The site on this Rrf2 family transcriptional regulator from Candidatus Glassbacteria posed a mixed chemical problem. Its helices presented several basic side chains alongside an aspartate, while a neighbouring glycine-rich loop offered exposed backbone and a small nonpolar surface. All structures and binding effects described here came from computation rather than experiment.

Target sequence: MHFSAQEEYGLRCVLQLAKNFGGEAVTARQISESELISLDYVHKLLGILKRKGLIESTRGIKGGFRLKGEPQKITVCDVLQMLSSELNSDGHCTKFSRKKLQACRGTVDCDVKLFWDTVFRFYEEFGSKVTILDLIEKKIPSIHVSY

Starting 64-residue minibinder: GEEDEEEDEAYQEYAYNIADEVYELGIEYGYLVETDEDPYDVVKKFAKEDREAMKAIVRELAAQ

Backbone model:
């Protein structure tokens, strides 16, 4: 399992903004320097996030960007869905389940697909419980598996 | 001069922060044509090709 560059780097942009939630706005240049992502790519990532309504630009020549919502109310799955081009897929963060498994294109045993669909559904549920605040605080919610 | 160059860079950086808005208004005023390119890439070209028009749009948006 892996993320696209857009998903990985976009999530890193969101984390930088969330670290300053309630404080001063963060510039694209600050994110570029902190995360070692090209300035051009940061602007494109921030553009996507702004169009999706997750962030806003602040006014003025010395402005920057800030989160529009509280980090504890934004899930990792929310962010990955905004950064994914797979919006017509099955709701939640389907990125975990579909695009990486092309082995089931009518030439492969559907039992393998069922296994991977189940695994990716589990990861999607996990990503919907982990908030941006959890990542900043380096916390992962406990997940209890009943036997 | 150099002071104008610093002002131009500042307007350019702000234009990039509000690239979607600059793009939409640029189309409205006839400076830009609708495209599938990322608004950031369009605004970068705009800043090089017609810097004064880009700055005028940015000033208008900043006044809102």
């Amino acid at each position: 399992m892996h993320f696209s560059a857009q998903e990985e780097y976009g999530l890193r942009c969101v984390l930088q903004l969330a670290k300053n939630f309630g404080g001063e706005a963060v510039t694209a240049r600050q994110i570029s320097e902190s995360e070692l992502i090209s300035l051009d790519y940061v602007h494109k990532l921030l553009g996507i996030l702004k169009r999706k309504g997750l962030i806003e630009s602040t006014r003025g020549i010395k402005g920057g960007f800030r989160l529009k919502g509280e980090p504890q109310k934004i899930t990792v799955c929310d962010v990955l869905q905004m950064l994914s081009s797979e919006l017509n897929s099955d709701g939640h963060c389907t990125k975990f389940s579909r695009k990486k498994l092309q082995a089931c294109r009518g030439t492969v045993d559907c039992d393998v697909k069922l296994f991977w669909d189940t695994v990716f559904r589990f990861y999607e549920e996990f990503g919907s419980k982990v908030t941006i605040l959890d990542l900043i605080e380096k916390k992962i919610p406990s997940i209890h598996v009943s036997y | 001069g150099e002071e104008d160059e610093e002002e131009d860079e500042a307007y350019q950086e702000y234009a990039y922060n509000i690239a979607d808005e600059v793009y939409e208004l640029g189309i409205e005023y006839g400076y830009l044509v609708e495209t599938d390119e990322d608004p950031y890439d369009v605004v970068k070209k705009f800043a090089k090709e017609d810097r004064e028009a880009m700055k005028a749009i940015v000033r208008e948006l900043a006044a809102q």

At the start, binder Ala10 and Tyr14 lay against the target loop spanning Arg59 to Ile61. Binder Glu13, Asp20, Glu21, Asp38 and Asp41 paired with basic target residues, and binder Tyr40 and Lys44 both engaged target Asp40. Each mutant was made from, and compared with, the best design so far, called the working design.

## Mutant 1

With Tyr11Asn, Asp20Asn and Tyr40Asp, the binder was predicted to bind far worse and could not be placed reliably. Binder Tyr11 had only grazed target Ile61, but Asp20 had formed a salt bridge with target Arg51, and Tyr40 had covered target Asp40, His43 and Lys44. Losing either the charge pair or the ring could have been responsible.

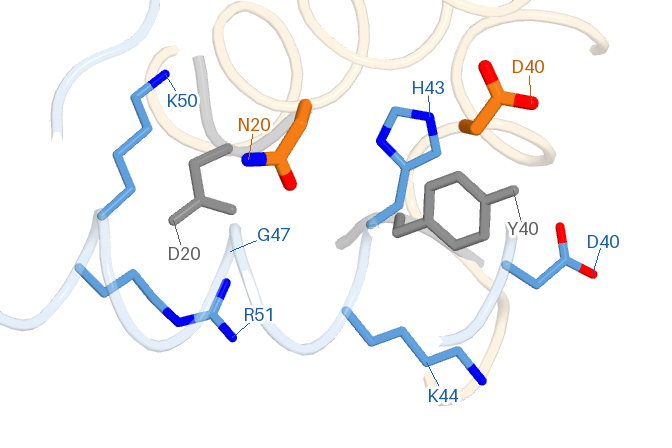
Tyr40Asp and Asp20Asn overlaid on the earlier pose near target Asp40, His43, Lys44 and Arg51, with old side chains gray, new ones orange and target residues blue. Only one of the repeated predictions is pictured each time, with dashes for its possible hydrogen bonds; a bond that most other predictions lack is treated as absent in the text.

## Mutant 2

Asp41Glu, Lys44Met and Gln64Leu together made predicted binding much worse. Binder Glu41 kept the salt bridge to target Lys44, and Leu64 kept the backbone hydrogen bond to target Arg59. Neutral Met44, however, could not replace the binder's salt bridge to target Asp40, making it the likeliest cause.

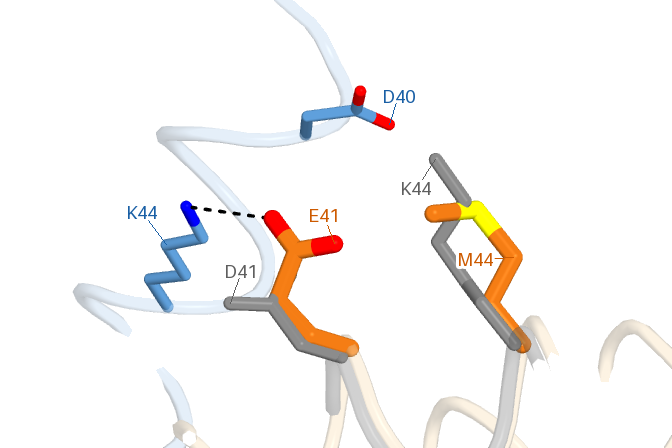
Asp41Glu and Lys44Met beside target Asp40 and Lys44.

## Mutant 3

The mutant carrying Asp38Ile, Ala62Leu and Ala63Asp was predicted to bind far worse, with no dependable model of the complex. Binder Asp38 had rested on target Lys44 and paired with Arg51, whereas neither alanine had made steady contact. The changes could not be judged separately.

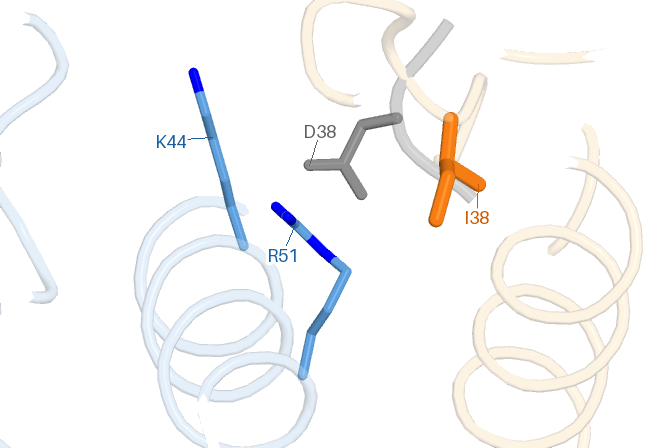
Asp38Ile near target Lys44 and Arg51.

## Mutant 4

Tyr14Lys alone gave far worse predicted binding and left the binder's position uncertain. The tyrosine had lain across target Arg59, Gly60 and Ile61 and hydrogen-bonded to the Gly60 backbone. A flat ring suits the backbone that glycine leaves exposed; lysine probably covered it poorly while adding positive charge near a basic loop.

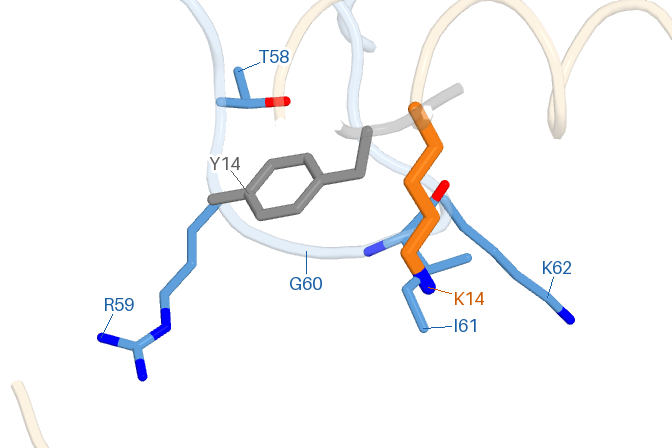
Tyr14Lys overlaid on the earlier pose, with target Thr58 through Lys62.

## Mutant 5

Glu2Pro, Tyr23Lys and Ala62Glu yielded a mutant predicted to bind better, and all three entered the working design. Binder Glu62 gained a backbone hydrogen bond to target Arg59, while binder Asp38 lost its salt bridge to target Arg51. The new bond may have explained the gain, although positions 2 and 23, neither in steady contact, could have acted through the fold.

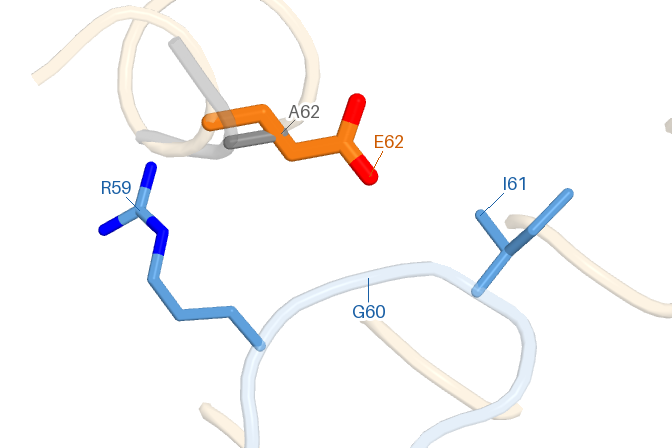
Ala62Glu beside target Arg59, Gly60 and Ile61.

## Mutant 6

Combining Lys44Gln, Ala63Val and Gln64Leu worsened predicted binding. Binder positions 63 and 64 only brushed target Arg59, both before and after. Gln44 gave up the salt bridge to target Asp40, as methionine had, again suggesting that a positive charge mattered there.

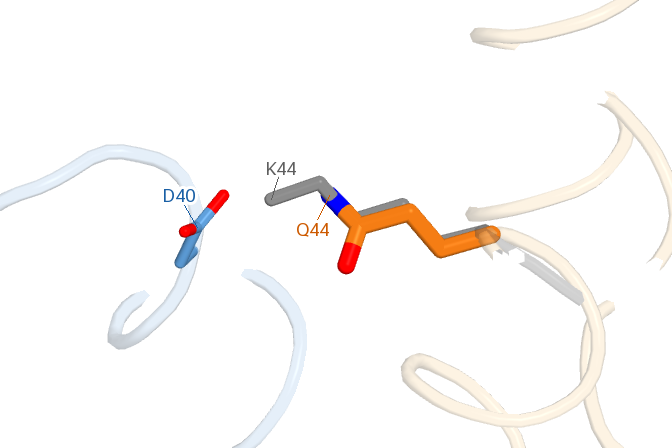
Lys44Gln opposite target Asp40.

## Mutant 7

After Tyr40Phe, Glu62Lys and Ala63Gly, the binder was predicted to bind worse. Phe40 preserved the ring's packing but lacked the hydroxyl that had bonded to target Asp40. Binder positions 62 and 14 also lost their hydrogen bonds to the target loop, and position 63 its faint contact, so the cost could not be assigned to the hydroxyl alone.

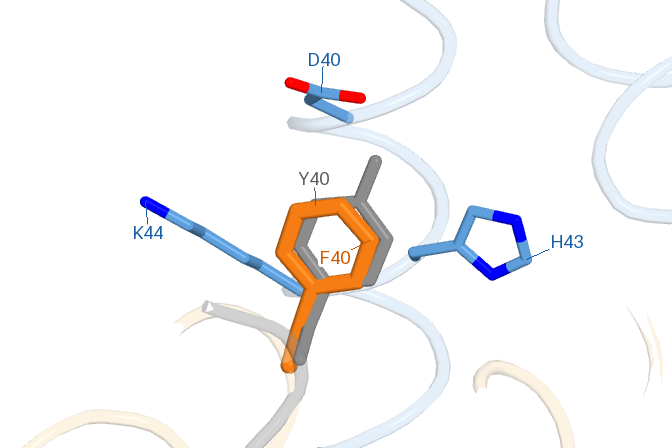
Tyr40Phe against target Asp40, His43 and Lys44.

## Mutant 8

Ala10Glu, Thr35Asn and Glu62Ala led to worse predicted binding. Binder Glu10 stayed against target Ile61 and added a salt bridge to target Lys62, while position 35 remained out of steady contact. Restoring alanine at binder position 62 removed the backbone bond to target Arg59, a loss that may have outweighed the new charge pair.

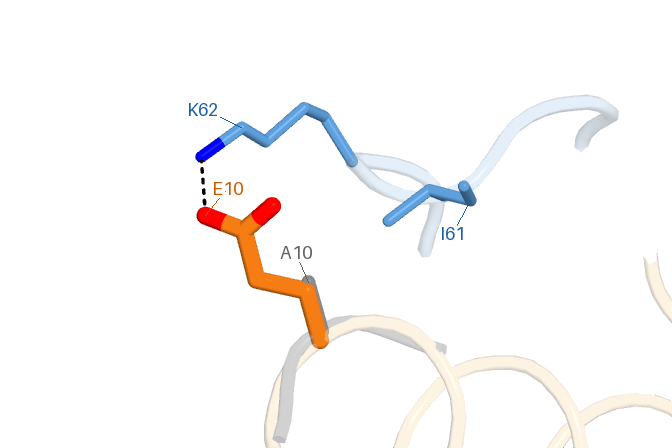
Ala10Glu beside target Ile61 and Lys62.

## Mutant 9

The Ala63Pro mutant was predicted to bind worse. Binder Ala63 had scarcely reached target Arg59, but with proline that contact disappeared, as did the backbone bond from neighbouring Glu62 to the same arginine. Proline lacks an amide hydrogen and restricts the backbone, so it plausibly distorted the end of the helix.

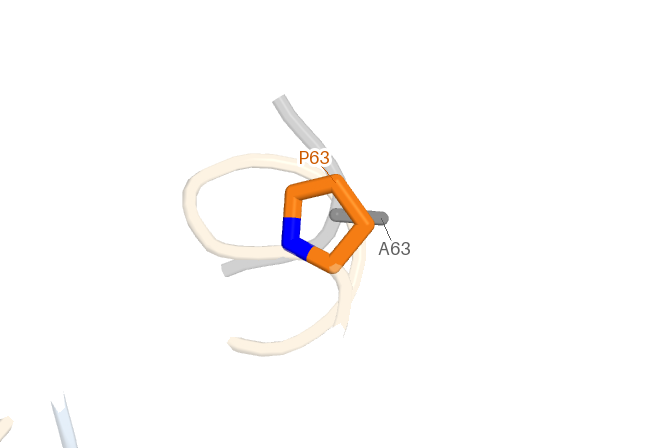
Ala63Pro, with no target residue close enough to be drawn.

## Mutant 10

Lys44Arg left predicted binding essentially unchanged, and the working design kept lysine. Arginine maintained the salt bridge to target Asp40. Set beside the methionine and glutamine mutants, this suggested that charge counted for more than the exact shape of the side chain.

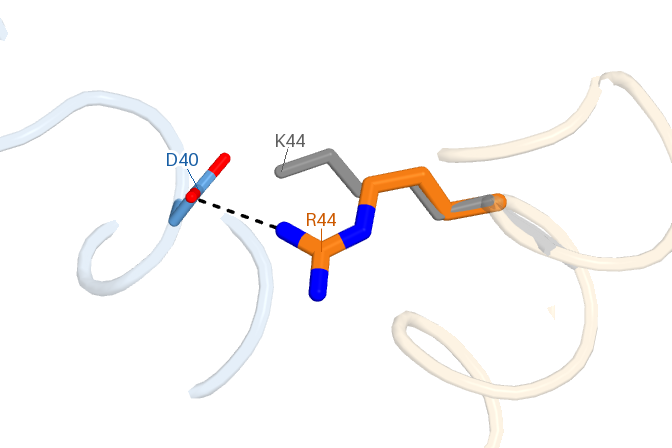
Lys44Arg opposite target Asp40.

## Mutant 11

The charge reversal Glu13Lys was predicted to worsen binding. Binder Glu13, originally paired with target Arg29, hydrogen-bonded to target His43 in the working design. Lysine found no steady partner, perhaps because Arg29 repelled it, and binder Tyr14 also lost its bond to target Gly60.

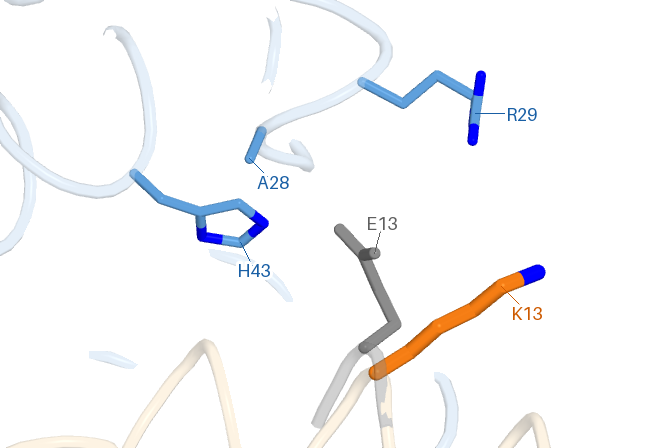
Glu13Lys near target Ala28, Arg29 and His43.

## Mutant 12

With Glu13Ile, Tyr40Leu and Leu61Gln, predicted binding became far worse and no trustworthy pose emerged. Binder Leu61 had been marginal to the interface, but Glu13 and Tyr40 had hydrogen-bonded to target His43 and Asp40, respectively. Aliphatic side chains could supply neither bond, which probably contributed.

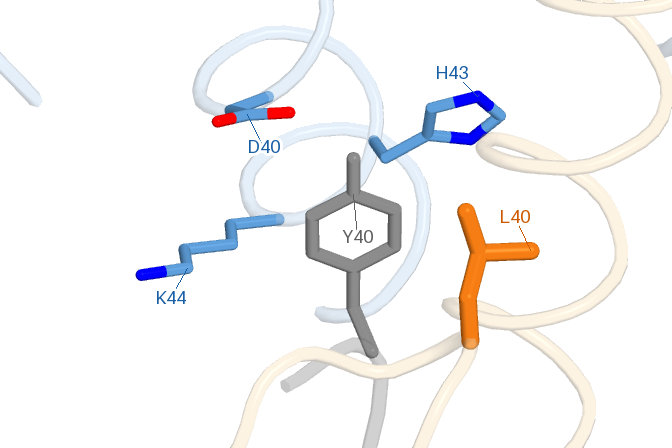
Tyr40Leu overlaid on the earlier pose, with target Asp40, His43 and Lys44.

## Mutant 13

The Tyr11Phe mutant was predicted to bind about as well as the working design and was not carried forward. Either ring rested on target Ile61, suggesting that the hydroxyl was dispensable. Binder Ala10 lost its contact with that isoleucine and Tyr14 its bond to target Gly60, so losing this bond did not always bring a penalty.

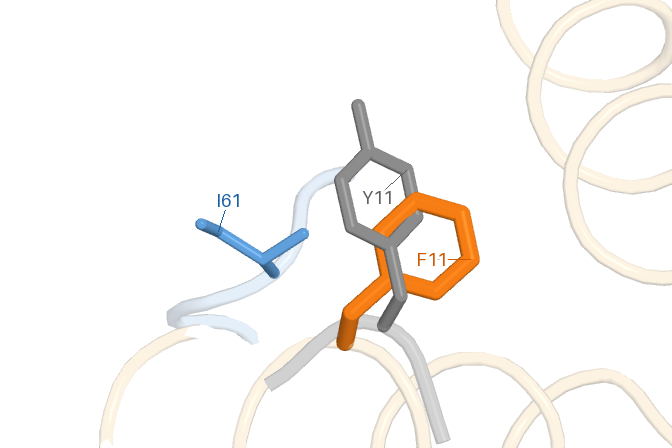
Tyr11Phe beside target Ile61.

## Mutant 14

Glu62Tyr resulted in worse predicted binding. The tyrosine retained the backbone bond to target Arg59 and added packing against Arg59 and Gly60, while binder Tyr14 lost its bond to Gly60. Since that loss had been tolerated with Tyr11Phe, the contacts did not fully explain the result. A negative charge may simply have suited this basic loop better.

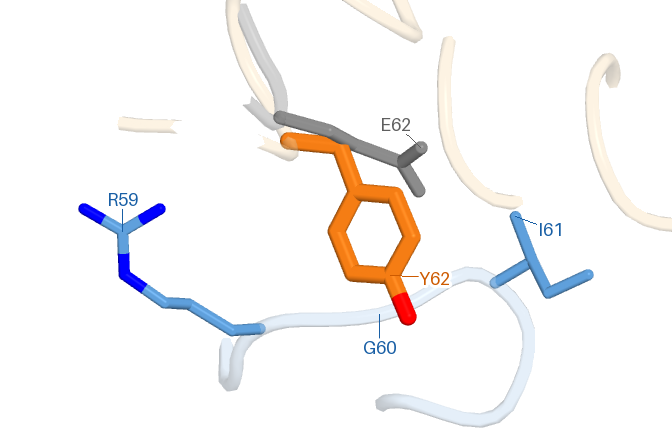
Glu62Tyr beside target Arg59, Gly60 and Ile61.

## Mutant 15

Glu13Tyr, Asp20Ser and Glu21Leu produced a binder predicted to bind much worse, with no reliable placement. The replaced carboxylates had engaged target His43, Arg51 and Lys50, respectively. Removing them together probably spoiled the charge match with this basic helix.

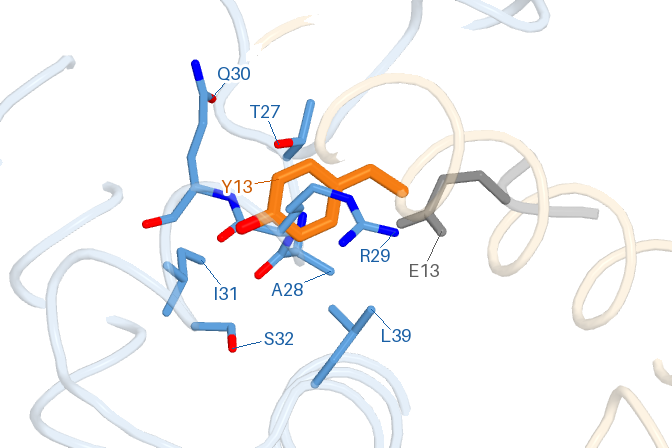
Glu13Tyr overlaid on the earlier pose, with target Thr27 through Ser32 and Leu39.

## Mutant 16

For Glu13Arg, Tyr40Asn and Glu62His, the prediction was far worse binding, and the complex could not be modelled with confidence. The original residues had hydrogen-bonded to target His43, Asp40 and Arg59, respectively. The missing ring and a less negative binder surface were both plausible causes.

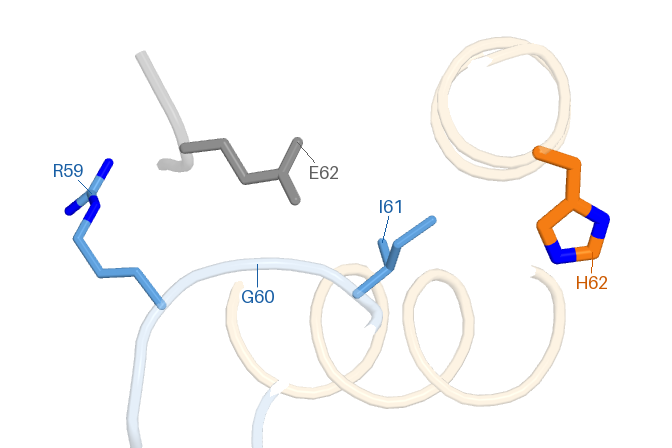
Glu62His overlaid on the earlier pose, with target Arg59, Gly60 and Ile61.

## Mutant 17

The single change Asn17Ile made predicted binding far worse and left no convincing pose. Binder Asn17 had sat against target Phe65 and made a backbone hydrogen bond with target Lys50. Although a nearby phenylalanine might seem to invite a hydrophobic partner, the branched isoleucine may have fitted poorly in a tight, partly polar space.

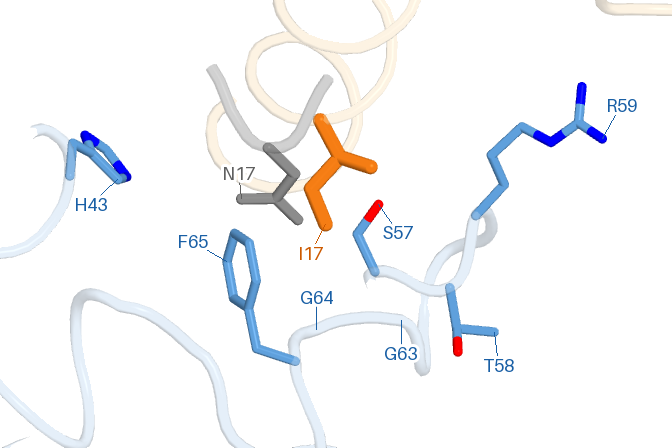
Asn17Ile among target His43, Ser57 through Arg59, and Gly63 through Phe65.

## Mutant 18

The Val58Ala mutant was predicted to bind better and became the working design. Neither side chain steadily contacted the target, but binder Glu62 gained packing against target Gly60. The effect was presumably indirect: alanine, smaller and more favorable in a helix, may have let the last helix settle against the target loop.

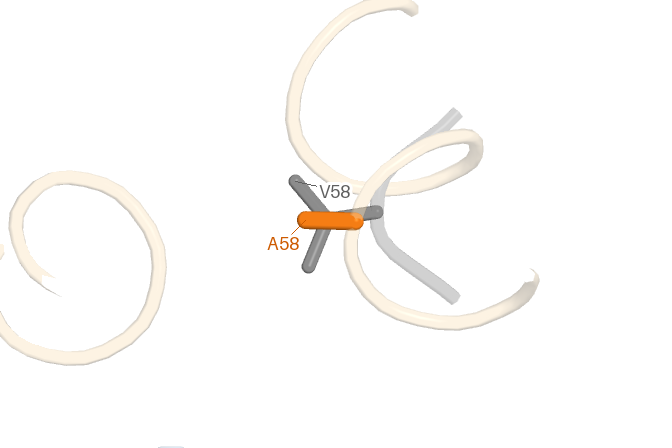
Val58Ala, with no target residue close enough to be drawn.

## The final design and the site's preferences

The best design carried Glu2Pro, Tyr23Lys, Val58Ala and Ala62Glu. It was predicted to bind better than the start, and its interface was modelled with confidence.

Final sequence: GPEDEEEDEAYQEYAYNIADEVKELGIEYGYLVETDEDPYDVVKKFAKEDREAMKAIARELEAQ

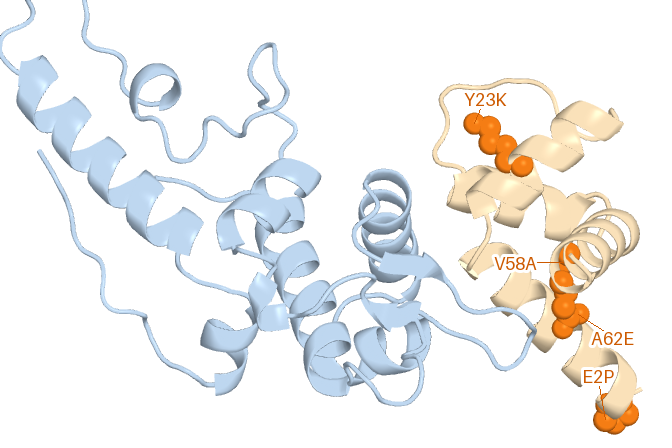
The final complex, with the target pale blue, the binder pale orange and side chains differing from the start as orange spheres.

The predictions favored a binder with tyrosine at position 14, lying across the target's Arg59 to Ile61 loop, and a compact polar asparagine at 17, beside target Phe65. Single changes to lysine and isoleucine, respectively, were very costly. Glutamate was preferred at binder position 62, and over lysine at 13, although Glu13 made no steady contact in the final model. Either tyrosine or phenylalanine served at 11.

Along the target helix, the predictions favored matched charges: acids at binder positions 20, 21 and 41 facing target Arg51, Lys50 and Lys44, and lysine or arginine at binder 44 facing target Asp40. Binder Tyr40 supplied both a ring and a hydrogen bond there. Support for these positions came mostly from contacts and combined changes, and was therefore less certain.

The changes to avoid were those that stripped interface rings, neutralized or reversed these charges, or placed proline at binder position 63. Added contacts did not guarantee better predicted binding, whereas a small alanine at 58, outside the interface, improved it.